# Nanobody swaps against an archaeal COQ10 START domain

The target is an archaeal coenzyme Q-binding protein of the COQ10 START domain family: MVTIVEIRDVDASADEVWDIVSDVDKDPEYWNGLASIRNTRREGNLIEREVVVVFMGRKGTQRIELVPKKLIQLTMIDGPLRGSREIRLVPLGAKRTKIEVSWDIQFSAIPDFAQGFVRSRLEEGTREALDRIAKAAQARRG

The starting binder is a nanobody (VHH): QVQLVESGGGLVQAEGSLRLSCLVSGDVSRINSMGWYRQAPGKQREFVARIYRDGYTIYADSVRGRFTISKDNSKKTLYLQMGSLQPEDTAVYYCRLLSGDGYWGQGTQVTVSS

Predicted starting complex, target first:
């Protein structure tokens, strides 16, 4: 089990950041590792979806739970990775928010020769996604 | 290699209280957060509460003000203090670590009678 944590402070309110991150249908616009998604079930704040990841076109199934304005929990039910991703929002002020993305990944399920690549892709991809999210949230500050 | 044992469930009258415990065994030194979930009959499992290493807590709106999550690192135990219980709180309660998919306890049944 390995935890990866990436943090970004954003010059936008928690509500403005939430409007961006909670629109999970747009995840491929922010998360470069996703090629496509298809929601299979949506019931309020619970979402189940199929995804195709960019890496070798592999497929997966994910469950997402939204805790409005505060937390997005994503569980990788089936697919190339085992684990979860979590996005929490912590208000730092009226126009400033900390975004924390954490991954809990079972690297023991990944061949030794590929673990460094997978870790590097998760870290880089998360930083790039946070940059895109920050830009989008700050652009919505009107 | 991480094991979770929930306890403290039972039958309680409305407006009553219960305290759930989750004993965590194995290497948990690097876990960023721990939490509680519940599943009522015929419903999907839903979030209840989460506590982070830095002490920050997040609650579902349905339990805010009535439930308190806490932890004791020396005892490797996660707690959920449940107050003002209502029949709608009837469910199997599970603890979970952000240590990967499939780290769920067996759950503990909470039944709130009207």
């Amino acid at each position: 089990m390995v935890t990866i944590v990436e943090i970004r402070d954003v010059d936008a309110s928690a509500d403005e950041v939430w409007d961006i991150v909670s629109d999970v249908d747009k995840d491929p616009e922010y998360w470069n590792g996703l090629a496509s998604i298809r929601n299979t079930r949506r019931e309020g704040n619970l979402i189940e979806r199929e995804v195709v990841v960019v890496f070798m076109g592999r497929k997966g199934t994910q469950r997402i739970e939204l805790v409005p304005k505060k937390l997005i929990q994503l569980t990788m039910i089936d697919g190339p990775l085992r684990g979860s991703r979590e996005i929490r929002l912590v208000p730092l002020g009226a126009k400033r928010t900390k975004i924390e993305v954490s991954w809990d990944i079972q690297f023991s399920a990944i061949p030794d020769f590929a673990q460094g690549f997978v870790r590097s892709r998760l870290e880089e991809g998360t930083r790039e996604a946070l940059d895109r999210i920050a830009k989008a949230a700050q652009a919505r500050r009107g | 290699q991480v094991q979770l044992v929930e306890s403290g469930g039972g039958l309680v009258q409305a407006e009553g209280s219960l305290r759930l415990s989750c004993l965590v065994s194995g290497d948990v030194s690097r876990i960023n957060s721990m939490g509680w979930y519940r599943q009522a009959p015929g419903k999907q499992r839903e979030f209840v509460a989460r506590i982070y290493r830095d002490g920050y807590t997040i609650y579902a709106d349905s339990v805010r003000g009535r439930f308190t999550i806490s932890k004791d690192n020396s005892k490797k135990t996660l707690y959920l203090q449940m107050g003002s219980l209502q029949p709608e709180d009837t469910a199997v309660y599970y603890c979970r670590l952000l240590s990967g998919d499939g780290y769920w306890g067996q759950g503990t049944q909470v039944t709130v009678s009207s």

The site lies mostly on the target's strands, where charged Glu86 and Arg88 accompany hydrophobic Val67, Leu71 and Val90, with the N-terminal Met1 off to one side. The nanobody approaches with all three CDR loops and part of its framework.

A structure prediction model produces every structure and binding outcome here, so nothing is measured. Each trial is compared with the incumbent, the best design so far. Numbering is sequential along each chain, without an antibody scheme, and residues are the nanobody's unless marked as the target's.

## Around the target's Glu86

Trial 1, Ser33Gly/Tyr103Gly, is predicted to bind far worse. Ser33 in CDR1 only grazes the target's Glu86, and Tyr103 in CDR3 has no stable contact, yet the variant cannot be placed reliably. Lost contacts hardly explain that, though two new glycines might loosen the loops.

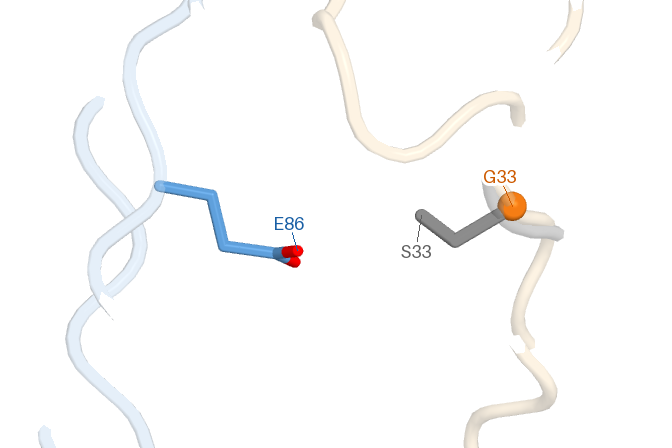
Ser33Gly laid onto the incumbent's pose near the target's Glu86, with the old side chain gray, the new one orange and target residues blue. These views use one predicted model apiece and draw its polar contacts as dashes; a bond that most other predictions lack is treated as absent in the text.

Trial 2, Ile31Val/Tyr52Phe, is predicted to bind far more tightly and becomes the incumbent. Val31 gives up the contact Ile31 makes with the target's Met1, and framework Gln44 leaves the target's Leu46. In CDR2, Phe52 loses the tyrosine's hydrogen bond to the target's Glu86 but still lies against that residue and the target's Arg88. Arg50 now packs against the same glutamate. Removing the hydroxyl may let this cluster settle closer, although either swap could be responsible.

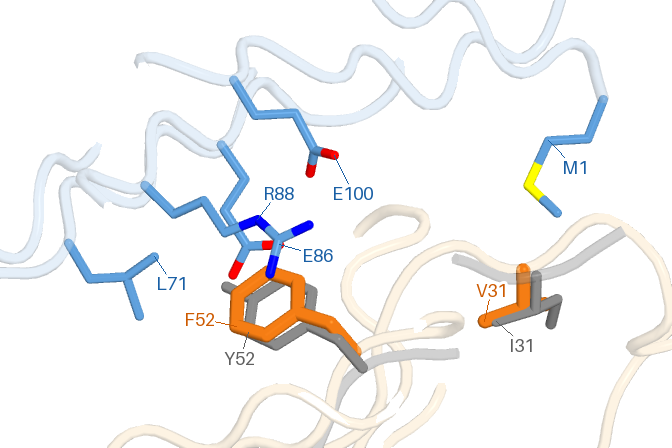
Ile31Val/Tyr52Phe with the target's Met1, Leu71, Glu86 and Arg88.

Trial 3, Phe52Tyr/Ser99Glu, has a strongly negative predicted effect. No convincing complex emerges. Tyrosine at 52 is compatible with the starting interface, so suspicion also falls on Glu99, which puts a negative charge where CDR3's serine brushes the target's Asp104.

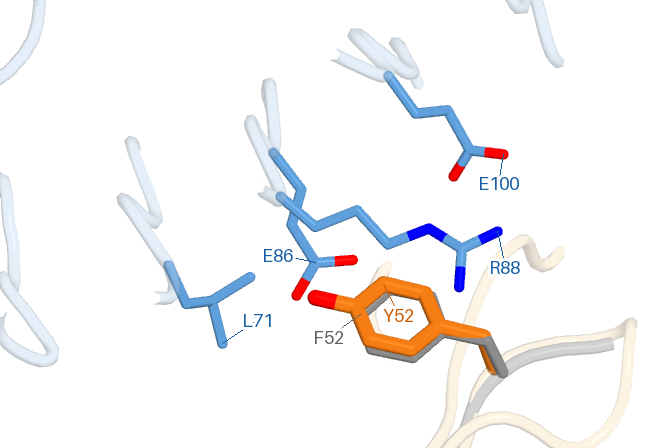
Phe52Tyr laid onto the incumbent's pose among the target's Leu71, Glu86 and Arg88.

## CDR3 and the CDR2 contact patch

Trial 4, Tyr59Glu/Ser99Leu/Asp101Asn, outperforms the incumbent in silico, and all three swaps carry forward. Glu59 keeps the hydrogen bond to the target's Lys70, which uses the backbone and so needs no tyrosine. Leu99 just reaches the target's Asp104, Asn101 lightly meets the target's Thr75 and Arg82, and Arg50 loses its extra packing. These contacts do not explain the gain, though a negative charge near the lysine could help.

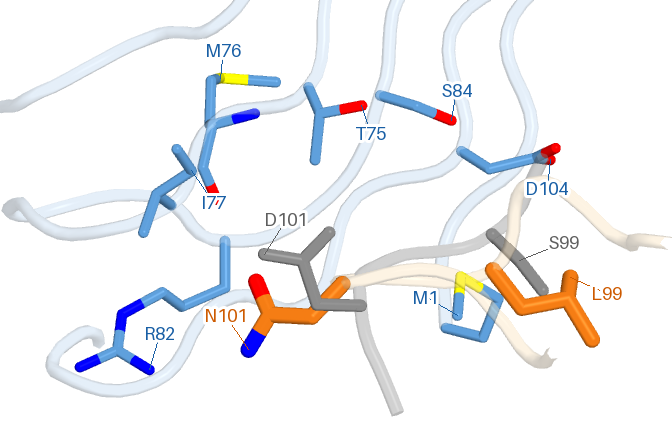
Ser99Leu/Asp101Asn near the target's Thr75, Arg82, Ser84 and Asp104.

Trial 5, Phe52Leu/Arg96Glu, is predicted to destabilize the complex severely. Reversing the charge at 96 should relieve repulsion from the target's Arg63, but the model finds no dependable binding position. Leucine may be a poor substitute for the flat ring resting on the target's Leu71, Glu86 and Arg88, or Glu96 may bring problems of its own.

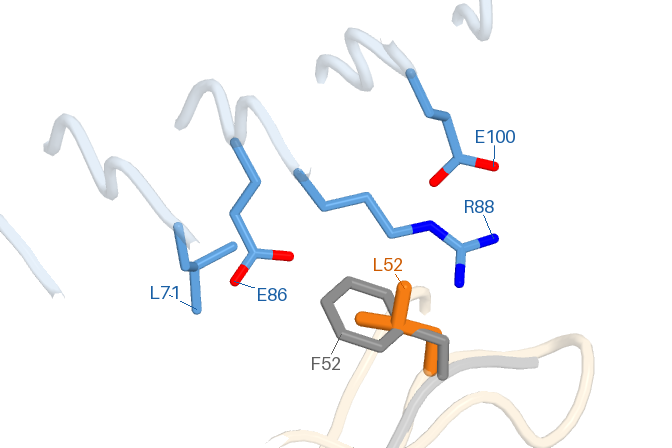
Phe52Leu laid onto the incumbent's pose beside the target's Leu71, Glu86 and Arg88.

Trial 6, Asp54Leu/Leu98Asp, is predicted to bind much more weakly, and its placement is uncertain. Leu54 removes a like-charge pairing with the target's Glu100, but also the salt bridge to the target's Arg88. Asp98 brings a carboxylate to a position bordering the target's Asp104. Both the lost attraction and the new repulsion are plausible costs.

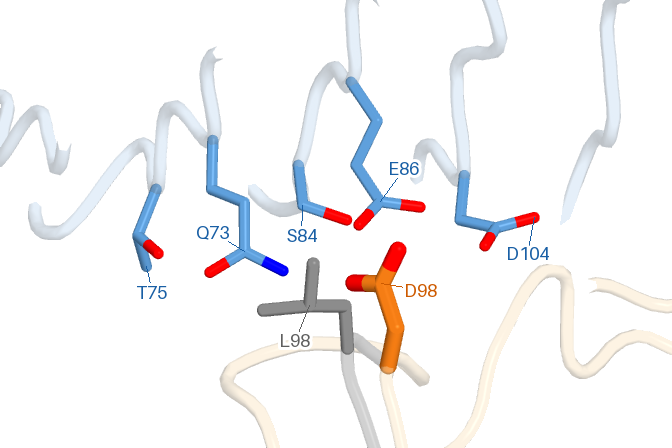
Leu98Asp laid onto the incumbent's pose near the target's Gln73, Glu86 and Asp104.

Trial 7, Arg50Gln/Tyr56Leu, underperforms badly in silico. Neutral glutamine cannot reproduce Arg50's salt bridge with the target's Glu86, and leucine offers less surface than the Tyr56 ring spanning the target's Arg88 and Val90. With two CDR2 contacts altered and no reliable structure, the blame cannot be divided.

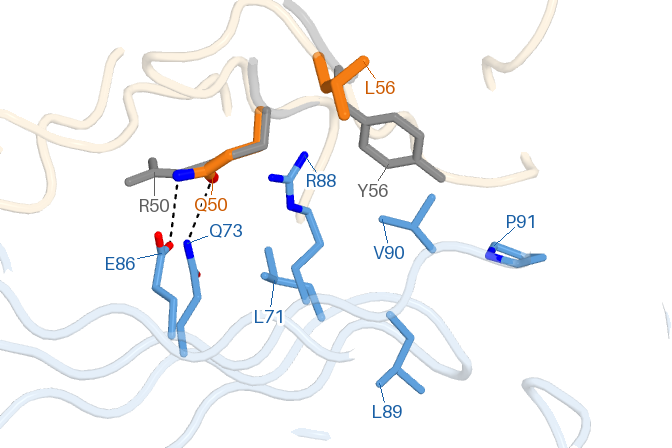
Arg50Gln/Tyr56Leu with the target's Leu71, Glu86, Arg88 and Val90.

For trial 8, Phe52Glu/Asn101Gln, the predicted effect is sharply negative. The interface is left unresolved. Glu52 replaces a ring that covers the target's Leu71 with a charge beside the target's Glu86. That seems costlier than lengthening the lightly engaged Asn101, though neither swap is tested alone.

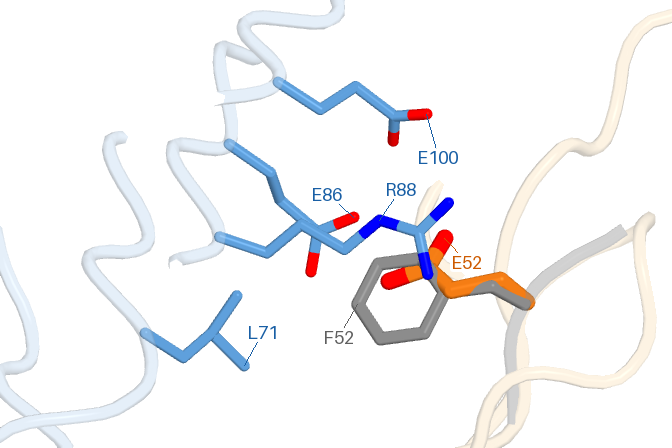
Phe52Glu laid onto the incumbent's pose by the target's Leu71, Glu86 and Arg88.

Trial 9, Tyr56Arg/Gly100Tyr, is predicted to bind far worse, with no trustworthy arrangement of the two chains. Arg56 trades ring packing for a positive charge next to the target's Arg88. Tyr100 adds a large ring where glycine skims the target's Thr75, Gly83 and Ser84, and that shape may not fit.

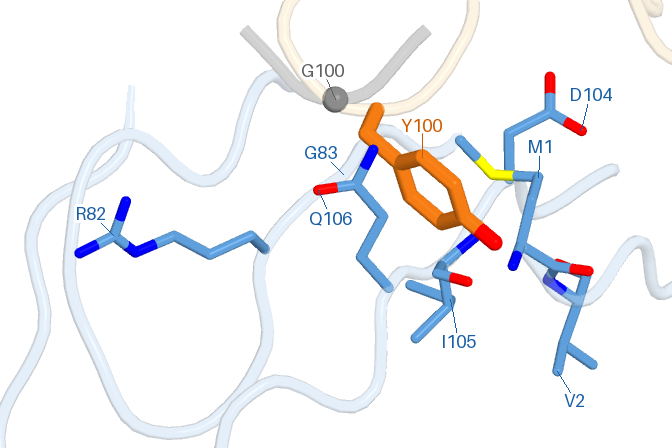
Gly100Tyr laid onto the incumbent's pose near the target's Met1, Arg82, Gly83 and Asp104.

Trial 10, Ile58Trp/Leu98Lys, is predicted to destabilize the complex greatly. Ile58 sits against the target's Lys70 and Leu71, where tryptophan could be too bulky. Lys98 might be expected to suit the target's nearby Asp104, but no credible complex forms to show such a pairing.

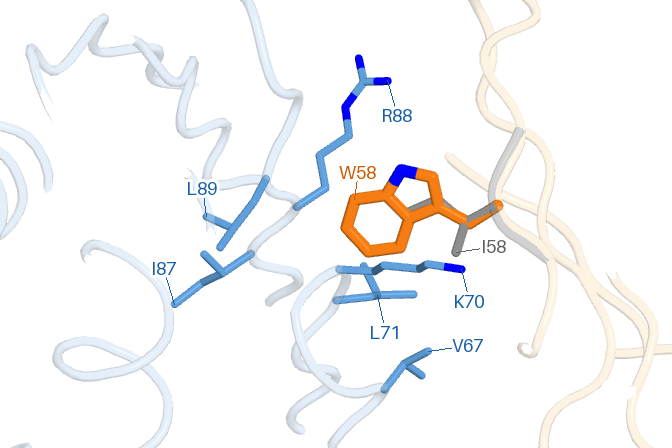
Ile58Trp laid onto the incumbent's pose beside the target's Val67, Lys70 and Leu71.

Trial 11, Leu98Ile/Asn101Lys, also falls far below the incumbent in silico. Both original residues make only light contact, so the loss of a well-defined complex is hard to explain. Isoleucine branches closer to the backbone and could reshape CDR3, while Lys101 could be repelled by the target's Arg82.

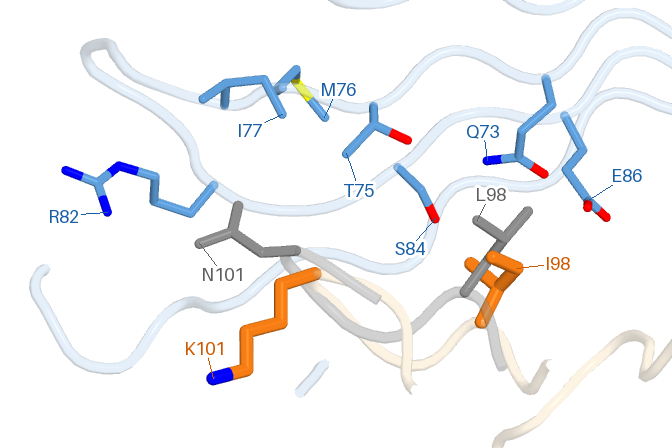
Leu98Ile/Asn101Lys with the target's Gln73, Thr75, Arg82 and Ser84.

## The target's N-terminus and neighboring strands

Trial 12, Arg96Asn/Leu99Phe, is predicted to bind better and takes over as incumbent. Asn96 has no persistent contact, but it removes the positive charge near the target's Arg63. Phe99 packs against the target's Met1 and Gln106, whereas the leucine scarcely reaches the surface. Less repulsion and more packing could both contribute.

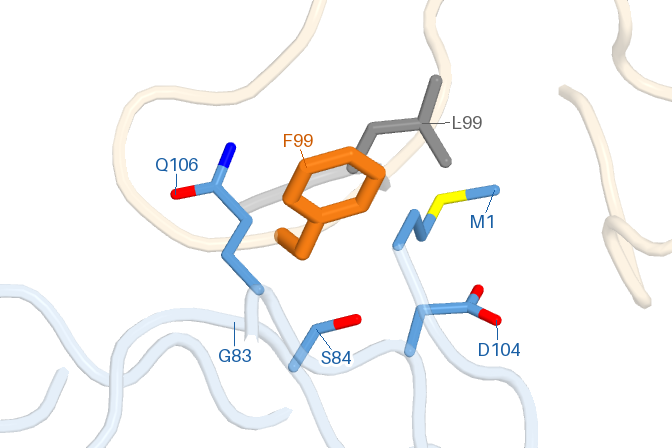
Leu99Phe with the target's Met1, Ser84, Asp104 and Gln106.

Trial 13, Ser33Tyr/Tyr56Glu, is predicted to bind far more weakly and cannot be positioned with confidence. Ser33 by now hydrogen-bonds to the target's Glu86, a role that much larger tyrosine is unlikely to fill. Glu56 could complement the target's Arg88 but sacrifices the ring over the target's Val90. Leucine, arginine and glutamate at 56 all appear in losing pairs, suggesting that the ring matters.

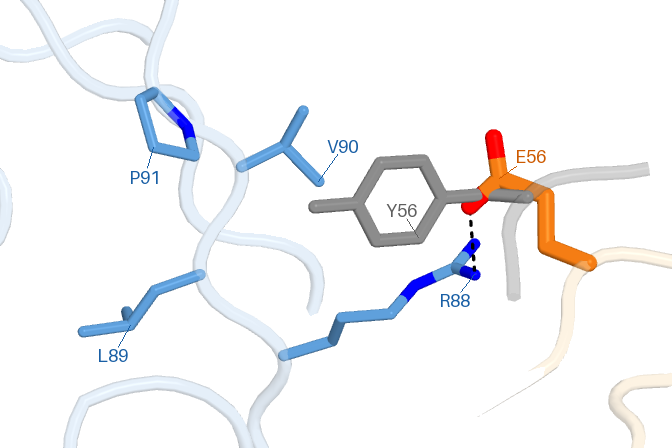
Tyr56Glu beside the target's Arg88, Leu89, Val90 and Pro91.

The predicted effect of trial 14, Arg30Lys/Phe52Met, is heavily negative, leaving the binding geometry uncertain. Arg30 in CDR1 makes a backbone hydrogen bond to the target's Thr3, which lysine could in principle preserve. The likelier cost is exchanging Phe52's rigid ring for a flexible chain against the target's Leu71 and Arg88.

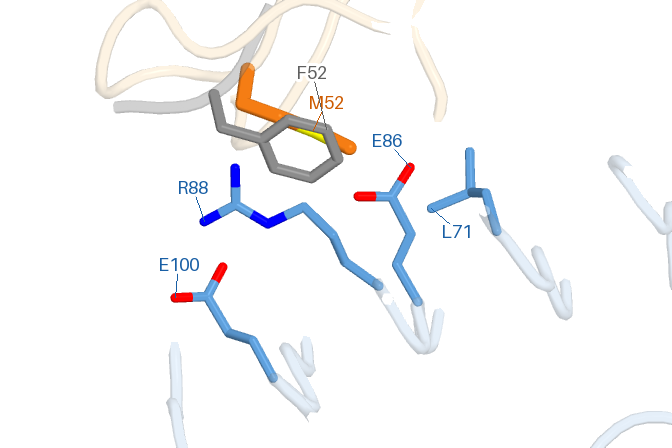
Phe52Met among the target's Leu71, Glu86, Arg88 and Glu100.

Trial 15, Arg30Ser/Phe52Ile/Phe99Trp, underperforms by a wide margin in silico. The model settles on no clear interface. Ser30 removes a long charged side chain by the target's Thr3, Ile52 again removes the CDR2 ring, and Trp99 enlarges the group against the target's Met1 and Gln106. The result fits a preference for a ring at 52 but says little about tryptophan at 99.

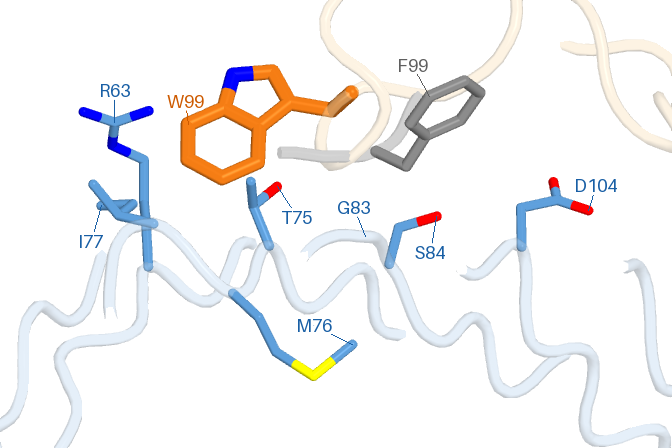
Phe99Trp laid onto the incumbent's pose near the target's Thr75, Gly83, Ser84 and Asp104.

Trial 16, Phe52Val/Leu98Ala/Gly100Ser, is predicted to bind much worse, again without a reliable placement. In this incumbent, Leu98 packs against the target's Gln73 and Glu86, and its backbone hydrogen-bonds to the target's Ser84. Shrinking both it and Phe52 probably strips packing from two loops at once. Any effect of Ser100, beside the target's Gly83, is obscured.

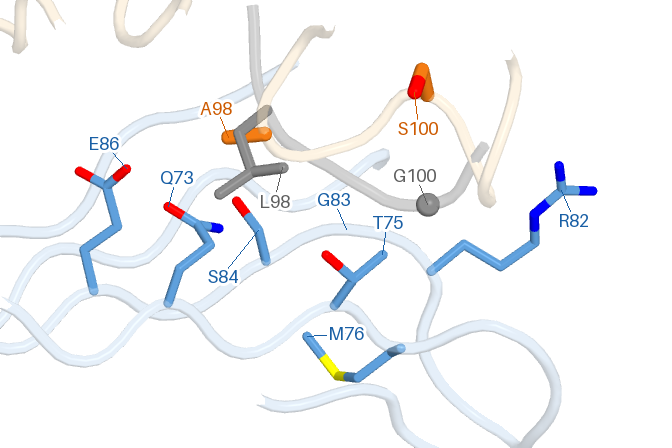
Leu98Ala/Gly100Ser with the target's Gln73, Gly83, Ser84 and Glu86.

Trial 17, Phe99Leu/Gly100Ile, is predicted to stabilize the complex and replaces the incumbent. CDR3 rearranges its contacts. Ile100 packs against the target's Met1 and Gly83, where glycine offers almost nothing, while Leu99 lies on the target's Gln73 and Ser84. Leu98 gives up its previous partners, including the hydrogen bond, for the target's Met1 and Asp104. Asn101 gains a backbone hydrogen bond to the target's Arg82. The benefit plausibly comes from the whole loop reseating, and position 100 evidently need not be glycine.

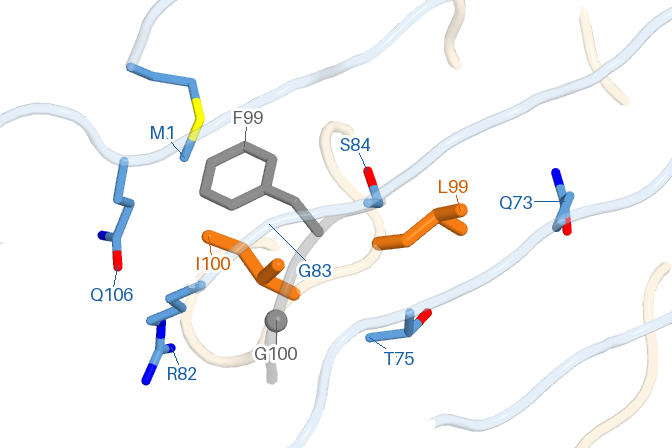
Phe99Leu/Gly100Ile with the target's Met1, Gln73, Arg82, Gly83 and Ser84.

## The whole interface

The best design overall is the one from trial 17: QVQLVESGGGLVQAEGSLRLSCLVSGDVSRVNSMGWYRQAPGKQREFVARIFRDGYTIEADSVRGRFTISKDNSKKTLYLQMGSLQPEDTAVYYCNLLLINGYWGQGTQVTVSS

It carries Ile31Val/Tyr52Phe/Tyr59Glu/Arg96Asn/Ser99Leu/Gly100Ile/Asp101Asn. It is predicted to bind far better than the starting nanobody, and its interface is modelled with confidence.

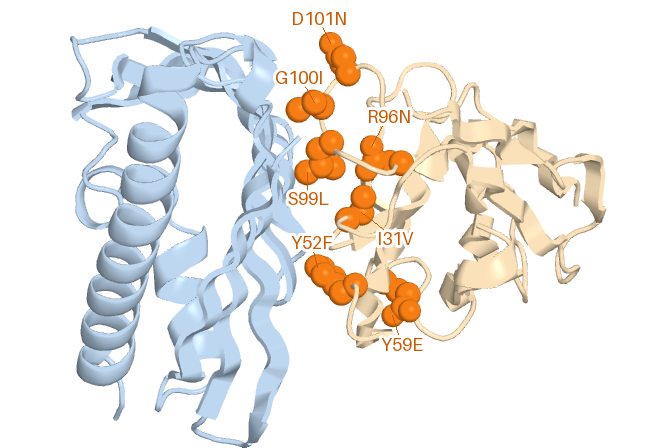
The final complex, with the target pale blue, the nanobody pale orange and side chains that differ from the start as orange spheres.

Since every trial combines swaps, the preferences at individual positions are inferences. The predictions favor a CDR2 that pairs Arg50 with the target's Glu86 and Asp54 with the target's Arg88. Around these salt bridges they favor flat aromatic rings, Phe52 over the target's Leu71 and Tyr56 over the target's Val90, with mid-sized hydrophobic Ile58 alongside.

Small polar CDR1 residues complete the center: Ser33 hydrogen-bonds to the target's Glu86, and Asn32 to the target's Glu100 and Ser102. The framework contributes Tyr37 at the target's Gln73, Phe47 over the target's Val67 and Leu71, and Asp61 paired with the target's Lys70.

In CDR3, the predictions favor the aliphatic run Leu98, Leu99 and Ile100, covering the target's Met1, Gln73, Gly83 and Ser84, with neutral asparagines at 96 and 101. They argue against losing the rings at 52 and 56, breaking either CDR2 salt bridge, adding bulky aromatics at 33 or 58, and placing charged side chains at 98 or an acidic one at 99.